Side-chain swaps in a minibinder against an FHA domain-containing protein

The target was an FHA domain-containing protein from Actinomycetes.

Target sequence: MGDVTPEFAGSEIFRSDRYFKVWQYTVGHRRLILRSSRDRPPDTRIEIYFANVDLMLLRPSYDGLVIRRADDEECRQVGLDHGVEVEPGSLFLLGGGLRSFVVSAPPQWQEDEGEMNDPSWFGPLPGTR

Starting minibinder: MKIKQNDDGTLEITTDNGTVFKILLDGVVRVEIDASGPDTIKVRLIYSDPNVPDQVIQFSLDDDEER

In silico complex, binder last:
């Protein structure tokens, strides 16, 4: 069982042992959805939603996922590595250090009873509110 | 929308509004792009391990709302 780290920058904000896939990205609205697989009957669907995405470096899937808010030094390093400005508090690491991340508004998540291919809990894409 | 495969093992997609999507192609032997739909692009990743199923990532291109 993972414990939540202190509430400073660099703290863990989400943890799940589920298998997540990069599911969908909405270009005009800059929204990214990661979606869990539902491989067994008691499983529900978990969706992770990132808004206002500026930059991302993703694996196609994650076998277990930990999202951590990066500290200011990590933001500076990612900015240097990728040639972009990364505002403090906008970098979310998906495991594996600086090799997997999203630069965005803070992620949201929801667990529901949707099937793998059902529309997102966060709304139909594109053009939804 | 520009799509390129980088020497560092990433697939890079740059959208018309400038956002950069990079995906690590670890274990991926082929990438298929389906742009036949009017408002979506589907990127299919085919893995070298035949036991790993194909993965489809959907890019929704339509932005029919103005701010």
């Amino acid at each position: 069982m993972g414990d939540v780290t202190p509430e400073f920058a660099g703290s863990e904000i989400f943890r799940s042992d589920r298998y997540f896939k990069v599911w969908q990205y909405t270009v005009g609205h800059r929204r990214l959805i990661l979606r869990s697989s539902r491989d067994r009957p008691p499983d529900t669907r978990i969706e992770i939603y990132f808004a206002n995405v500026d930059l991302m470096l993703l694996r196609p899937s994650y076998d277990g996922l930990v999202i951590r808010r990066a500290d200011d030094e990590e933001c500076r390093q990612v900015g240097l590595d990728h040639g972009v400005e990364v505002e403090p508090g906008s970098l979310f690491l998906l495991g594996g250090g600086l090799r997997s991340f999203v630069v965005s508004a803070p992620p949201q998540w929801q667990e529901d009873e949707g099937e793998m291919n059902d529309p997102s809990w966060f709304g139909p894409l594109p053009g939804t509110r | 929308m520009k799509i390129k495969q980088n020497d560092d093992g990433t697939l890079e997609i740059t959208t018309d509004n400038g956002t950069v999507f990079k995906i690590l192609l670890d274990g991926v032997v082929r990438v298929e792009i389906d742009a036949s739909g009017p408002d979506t692009i589907k990127v299919r990743l085919i893995y070298s391990d035949p036991n790993v199923p194909d993965q489809v990532i959907q890019f929704s291109l339509d932005d029919d709302e103005e701010r």

All structures and binding outcomes described here were computed, and none was measured.

The first candidate carried Ile23Asp, replacing a binder residue that rested against target Arg59 and Pro60. The swap was predicted to be neutral, so the starting design remained the parent. Asp23 made no lasting target contact, and the binder adopted a different pose, so the result said little about aspartate in the original arrangement.

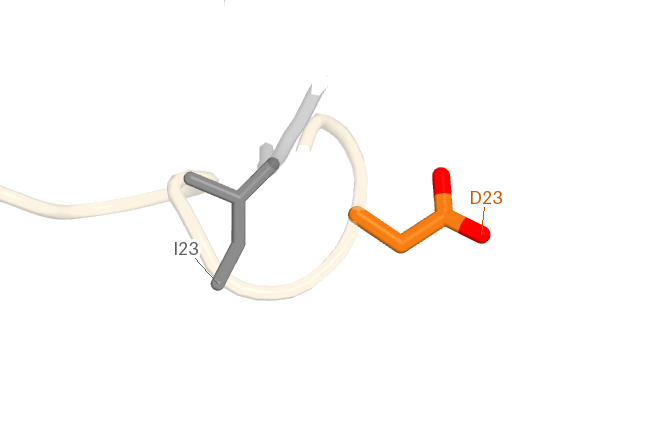
Ile23Asp with the old binder laid onto the new pose, the old side chain gray and the new orange; target residues, blue elsewhere, are too distant to appear. Throughout, dashed lines are the polar contacts of just the one model drawn; the text follows the consensus of the predictions, so the two can differ.

Val56Ile and Ser60Pro came together. Val56 only grazed target Val22 and Trp23, whereas Ser60 hydrogen-bonded to target Gln24, touched Thr26 and paired its backbone with Tyr25 and Val27. Computed binding fell sharply, and no reliable pose emerged. Proline lacks an amide hydrogen and may have broken the strand pairing, although its effect was not isolated.

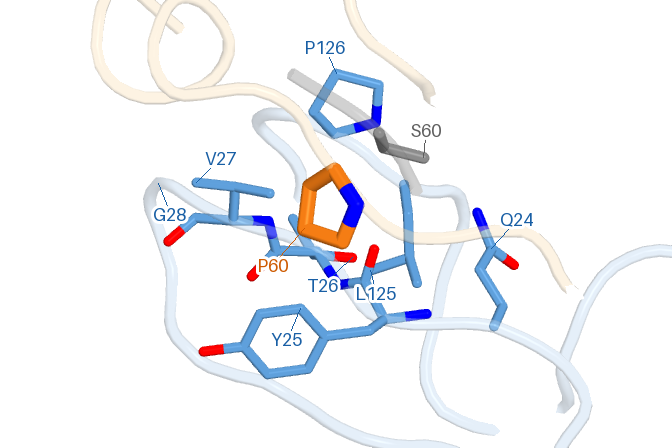
Ser60Pro laid onto the parent's pose, beside target Gln24, Tyr25, Thr26 and Val27.

Next, Phe21Ile was combined with Gln58Val. Phe21 lay against target Val22, Met56 and Leu58, and Gln58 made backbone hydrogen bonds to target Trp23 and Tyr25. The pair was predicted to be harmless but was not kept. Ile21 met target Tyr25 and Met56, and Val58 retained the Tyr25 bond, perhaps preserving enough of the interface.

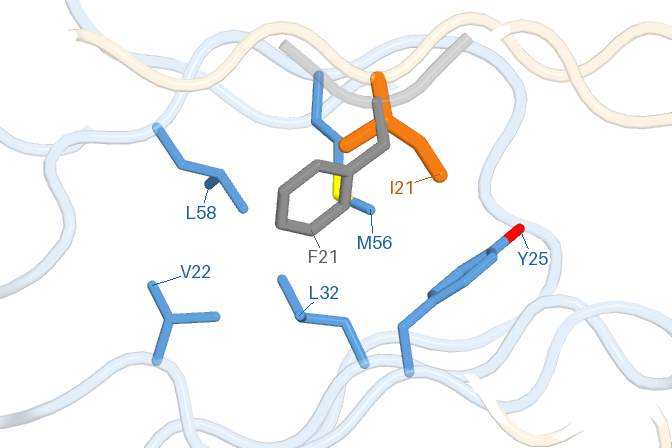
Phe21Ile among target Val22, Tyr25, Leu32, Met56 and Leu58.

Phe21Pro removed the same ring from that hydrophobic patch. It was predicted to be severely deleterious, and the binder could not be placed with confidence. Since isoleucine had been tolerated, the likelier problem was proline distorting a strand that paired with the target.

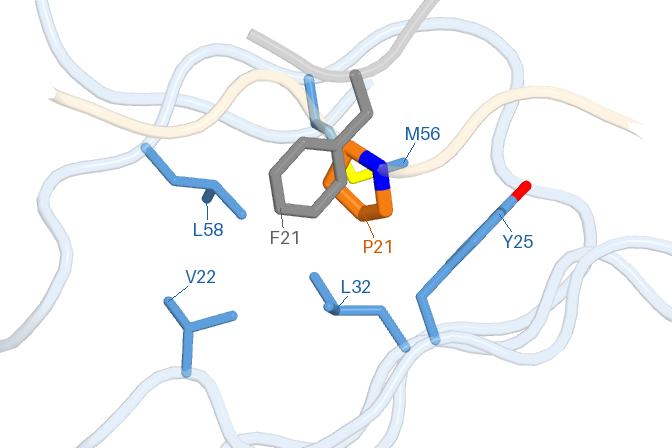
Phe21Pro laid onto the parent's pose, near target Val22, Met56 and Leu58.

Val56Leu enlarged the residue that brushed target Val22 and Trp23. It was expected to reduce affinity. Leu56 found no stable contact, while binder Gln55 lost its hydrogen bonds to the backbone of target Val22 and Pro60, and binder Gln58 its bond to target Trp23. Leucine, which favors strands less than valine does, may have loosened this segment.

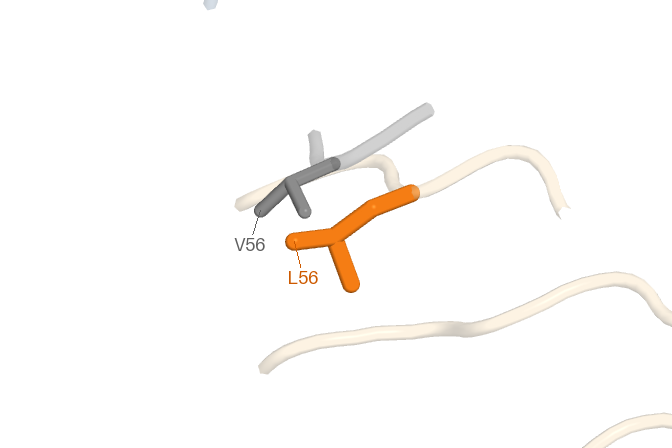
Val56Leu, with no target residue near enough to draw.

Another candidate combined Lys22Trp, Ile23Glu and Asp64Tyr. Lys22 paired its backbone with target Met56 and Leu58 and touched Leu57, Ile23 met target Arg59 and Pro60, and Asp64 had no regular partner. The set was predicted to be very harmful. Without a dependable pose, contacts could not explain the loss.

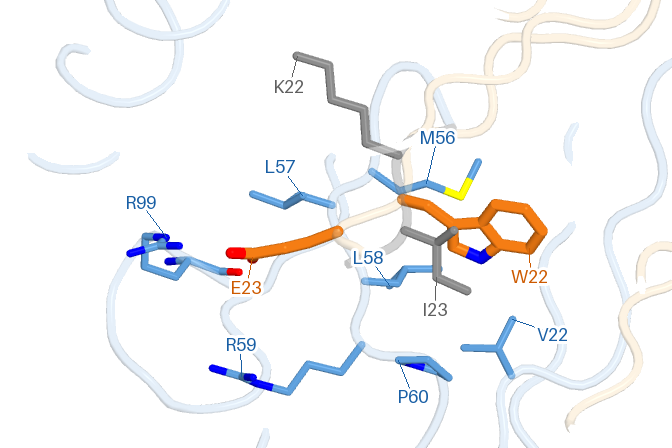
Lys22Trp and Ile23Glu laid onto the parent's pose, along target Met56 through Pro60.

Thr15Glu, Asp26Glu and Ile57Phe followed. Thr15 leaned on target Val27, Asp26 skimmed target Arg59, and Ile57 sat against target Val22. Computed binding dropped steeply, leaving the pose uncertain. A charge beside one valine or a bulky ring beside the other could have been responsible.

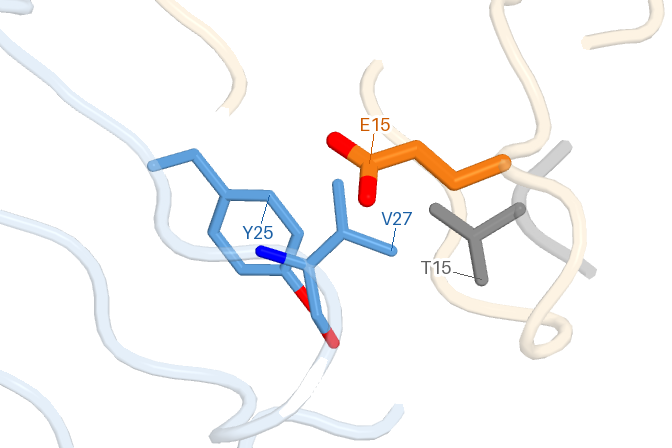
Thr15Glu laid onto the parent's pose, near target Tyr25 and Val27.

Asp62Ala and Asp64Glu altered binder loop residues that had no consistent hold on the target. They were predicted to be neutral and were set aside. Ala62 grazed target Pro126 and Glu64 stayed free. Target Gln24 gained packing from binder Gln58 but lost its hydrogen bond to binder Ser60, possibly an even trade.

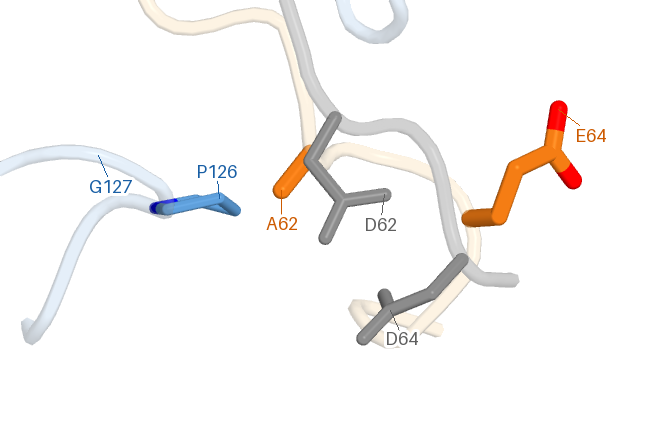
Asp62Ala and Asp64Glu with target Pro126 and Gly127.

Asn17Gln, Thr19Tyr and Glu65Asp were then applied. Asn17 hydrogen-bonded to the backbone of target Val27, Thr19 bonded to that of target Val53 while touching Val53 and Asp54, and Glu65 brushed target His29. Computed binding hardly moved, and the parent stayed. Gln17 and Asp65 lacked steady partners, but Tyr19 lay against target Arg30 and Asp54 and binder Glu66 reached target His29, which may have compensated.

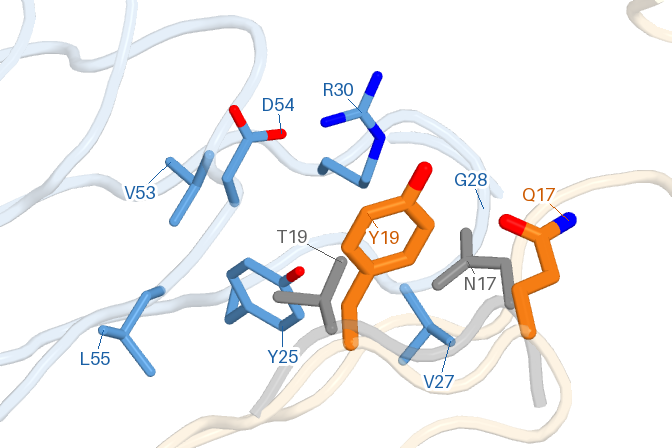
Thr19Tyr and Asn17Gln near target Val27, Arg30, Val53 and Asp54.

Gln58Leu changed a residue that held target Trp23 and Tyr25 through its backbone. The swap was predicted to be beneficial, and this candidate became the parent. Binder Leu58 kept those bonds and added packing against target Gln24, a plausible source of the gain. Nearby, binder Gln55 picked up target Lys21, while binder Phe59 lost target Val27.

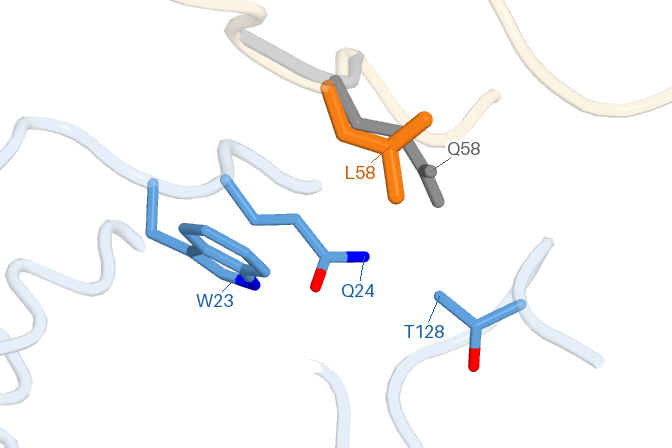
Gln58Leu beside target Trp23, Gln24 and Thr128.

That parent received Asn51Arg, Val52Asp and Ser60Ile. Asn51 and Val52 had no persistent target contacts, while Ser60 engaged target Gln24 through Val27 and now also bonded to the backbone of Pro126. The combination was expected to enhance affinity, and all three swaps were carried forward. Arg51 and Asp52 remained unengaged. Ile60 preserved the strand pairing and covered target Gln24, Thr26 and Leu125, and binder Phe59 regained target Val27. Nonpolar packing probably outweighed serine's hydrogen bonds, though the loop swaps could have contributed.

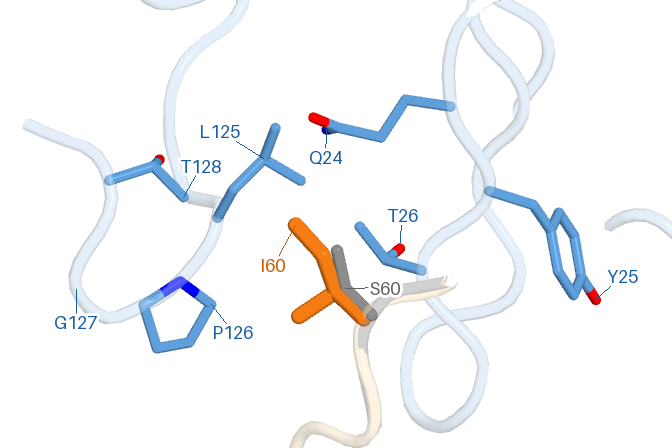
Ser60Ile among target Gln24, Thr26, Leu125 and Pro126.

Phe21Ile then returned alone, replacing a ring that now touched target Val22, Tyr25, Met56 and Leu58. It was predicted to be neutral and was not retained. Ile21 kept only target Tyr25 and Met56, and binder Ile23 lost its packing. New contacts from binder Lys22 to target His82, and from binder Leu24 to target Leu57 and Arg59, may have balanced this.

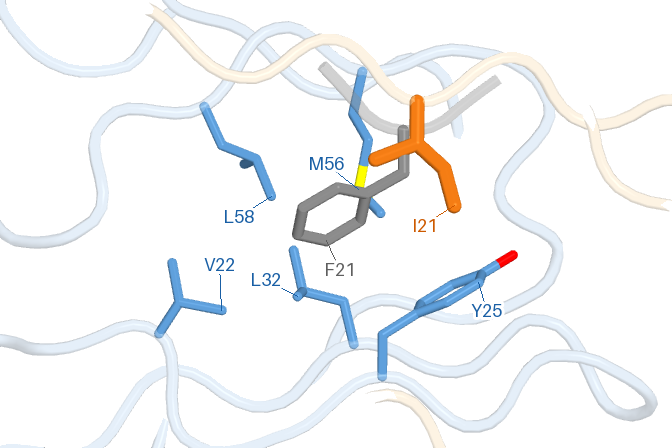
Phe21Ile with target Val22, Tyr25, Leu32, Met56 and Leu58.

Ile23His and Ile57Val replaced one isoleucine lying on target Leu58, Arg59 and Pro60 and another on target Val22. The candidate was far inferior by the score and gave no trustworthy pose. A more polar residue and a shorter one may together have thinned the hydrophobic packing, but neither was tested alone.

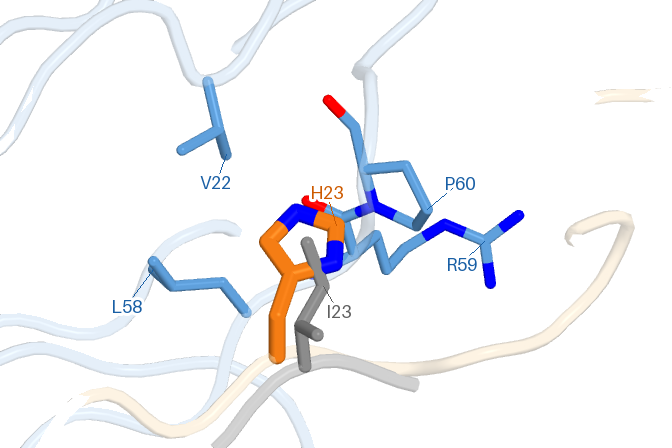
Ile23His laid onto the parent's pose, near target Val22, Leu58, Arg59 and Pro60.

Ile60Asp put a charge where isoleucine had covered target Gln24, Thr26 and Leu125. Computed binding went down. Asp60 kept the backbone bonds but packed only against target Thr26, and binder Phe21 and Ile23 also shed contacts. This supported the inference that the site preferred a larger, nonpolar side chain.

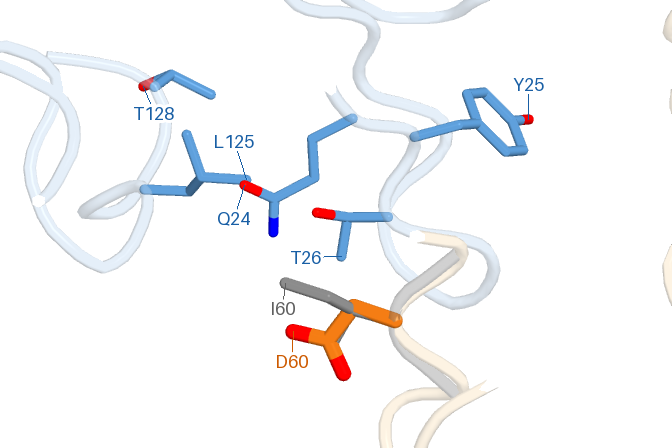
Ile60Asp beside target Gln24, Thr26 and Leu125.

Val20Ile and Leu24Phe enlarged two residues of one binder strand. Val20 touched target Leu55 and paired with the Met56 backbone, while Leu24 paired with that of target Leu58. The swaps were predicted to be helpful, and both entered the parent. Ile20 added a backbone bond to target Asp54, Phe24 lay on target Leu57, and binder Ile23 reached target Val22. The strand seemed to fit more closely, though neither swap could be credited separately.

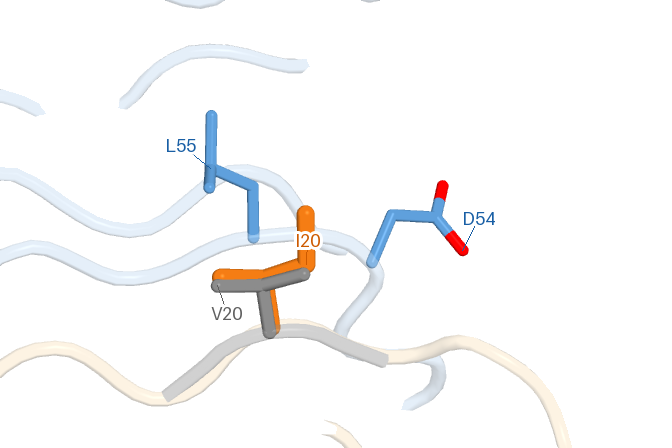
Val20Ile beside target Asp54 and Leu55.

Phe24Leu, Ile60Thr and Glu65Asp were tried on this parent. The Phe24 side chain touched target Leu57, Ile60 covered target Gln24, Thr26, Leu125 and Pro126, and Glu65 grazed target His29. The set was predicted to be strongly deleterious. Leu24 contacted target Leu57 through Arg59, Asp65 was unengaged, and Thr60 exchanged packing for hydrogen bonds to target Gln24 and Thr26. Binder Phe21 and Ile23 both lost target Val22, although binder Lys22 gained target His82. Lost packing at binder position 60 fitted the earlier results but was not proven to be the cause.

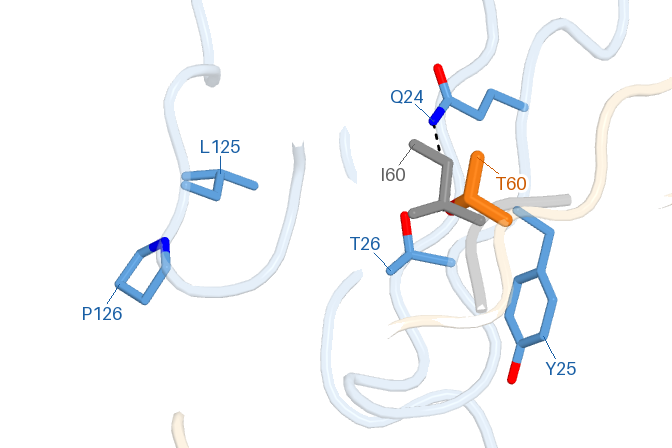
Ile60Thr among target Gln24, Thr26, Leu125 and Pro126.

The best design therefore carried Val20Ile, Leu24Phe, Asn51Arg, Val52Asp, Gln58Leu and Ser60Ile. Its computed binding was far better than at the start, and its interface was modelled with confidence.

Final minibinder: MKIKQNDDGTLEITTDNGTIFKIFLDGVVRVEIDASGPDTIKVRLIYSDPRDPDQVILFILDDDEER

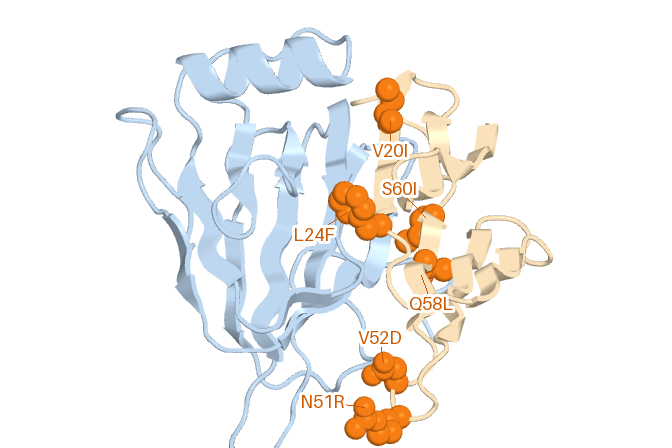
The final complex, with the target pale blue, the binder pale orange and the changed side chains as orange spheres.

Overall, the predictions favored a binder with two strands paired to the target backbone: binder residues 20 to 24 along target Asp54 to Leu58, and binder residues 58 to 60 along target Trp23 to Val27. On the first strand they favored isoleucine at 20 together with phenylalanine at 24, and accepted phenylalanine or isoleucine at 21. On the second they favored leucine at 58 and isoleucine at 60, which packed even against polar target Gln24 and Thr26. Binder Ile23 and Ile57 covered target Val22, while binder Gln55 and Asp62 supplied flanking hydrogen bonds, the latter to the target's Val27 to His29 loop. The predictions argued against proline in either strand, leucine at binder position 56 and small polar or charged residues at 60, and, less certainly, against combined swaps that disturbed binder Ile23 or Ile57.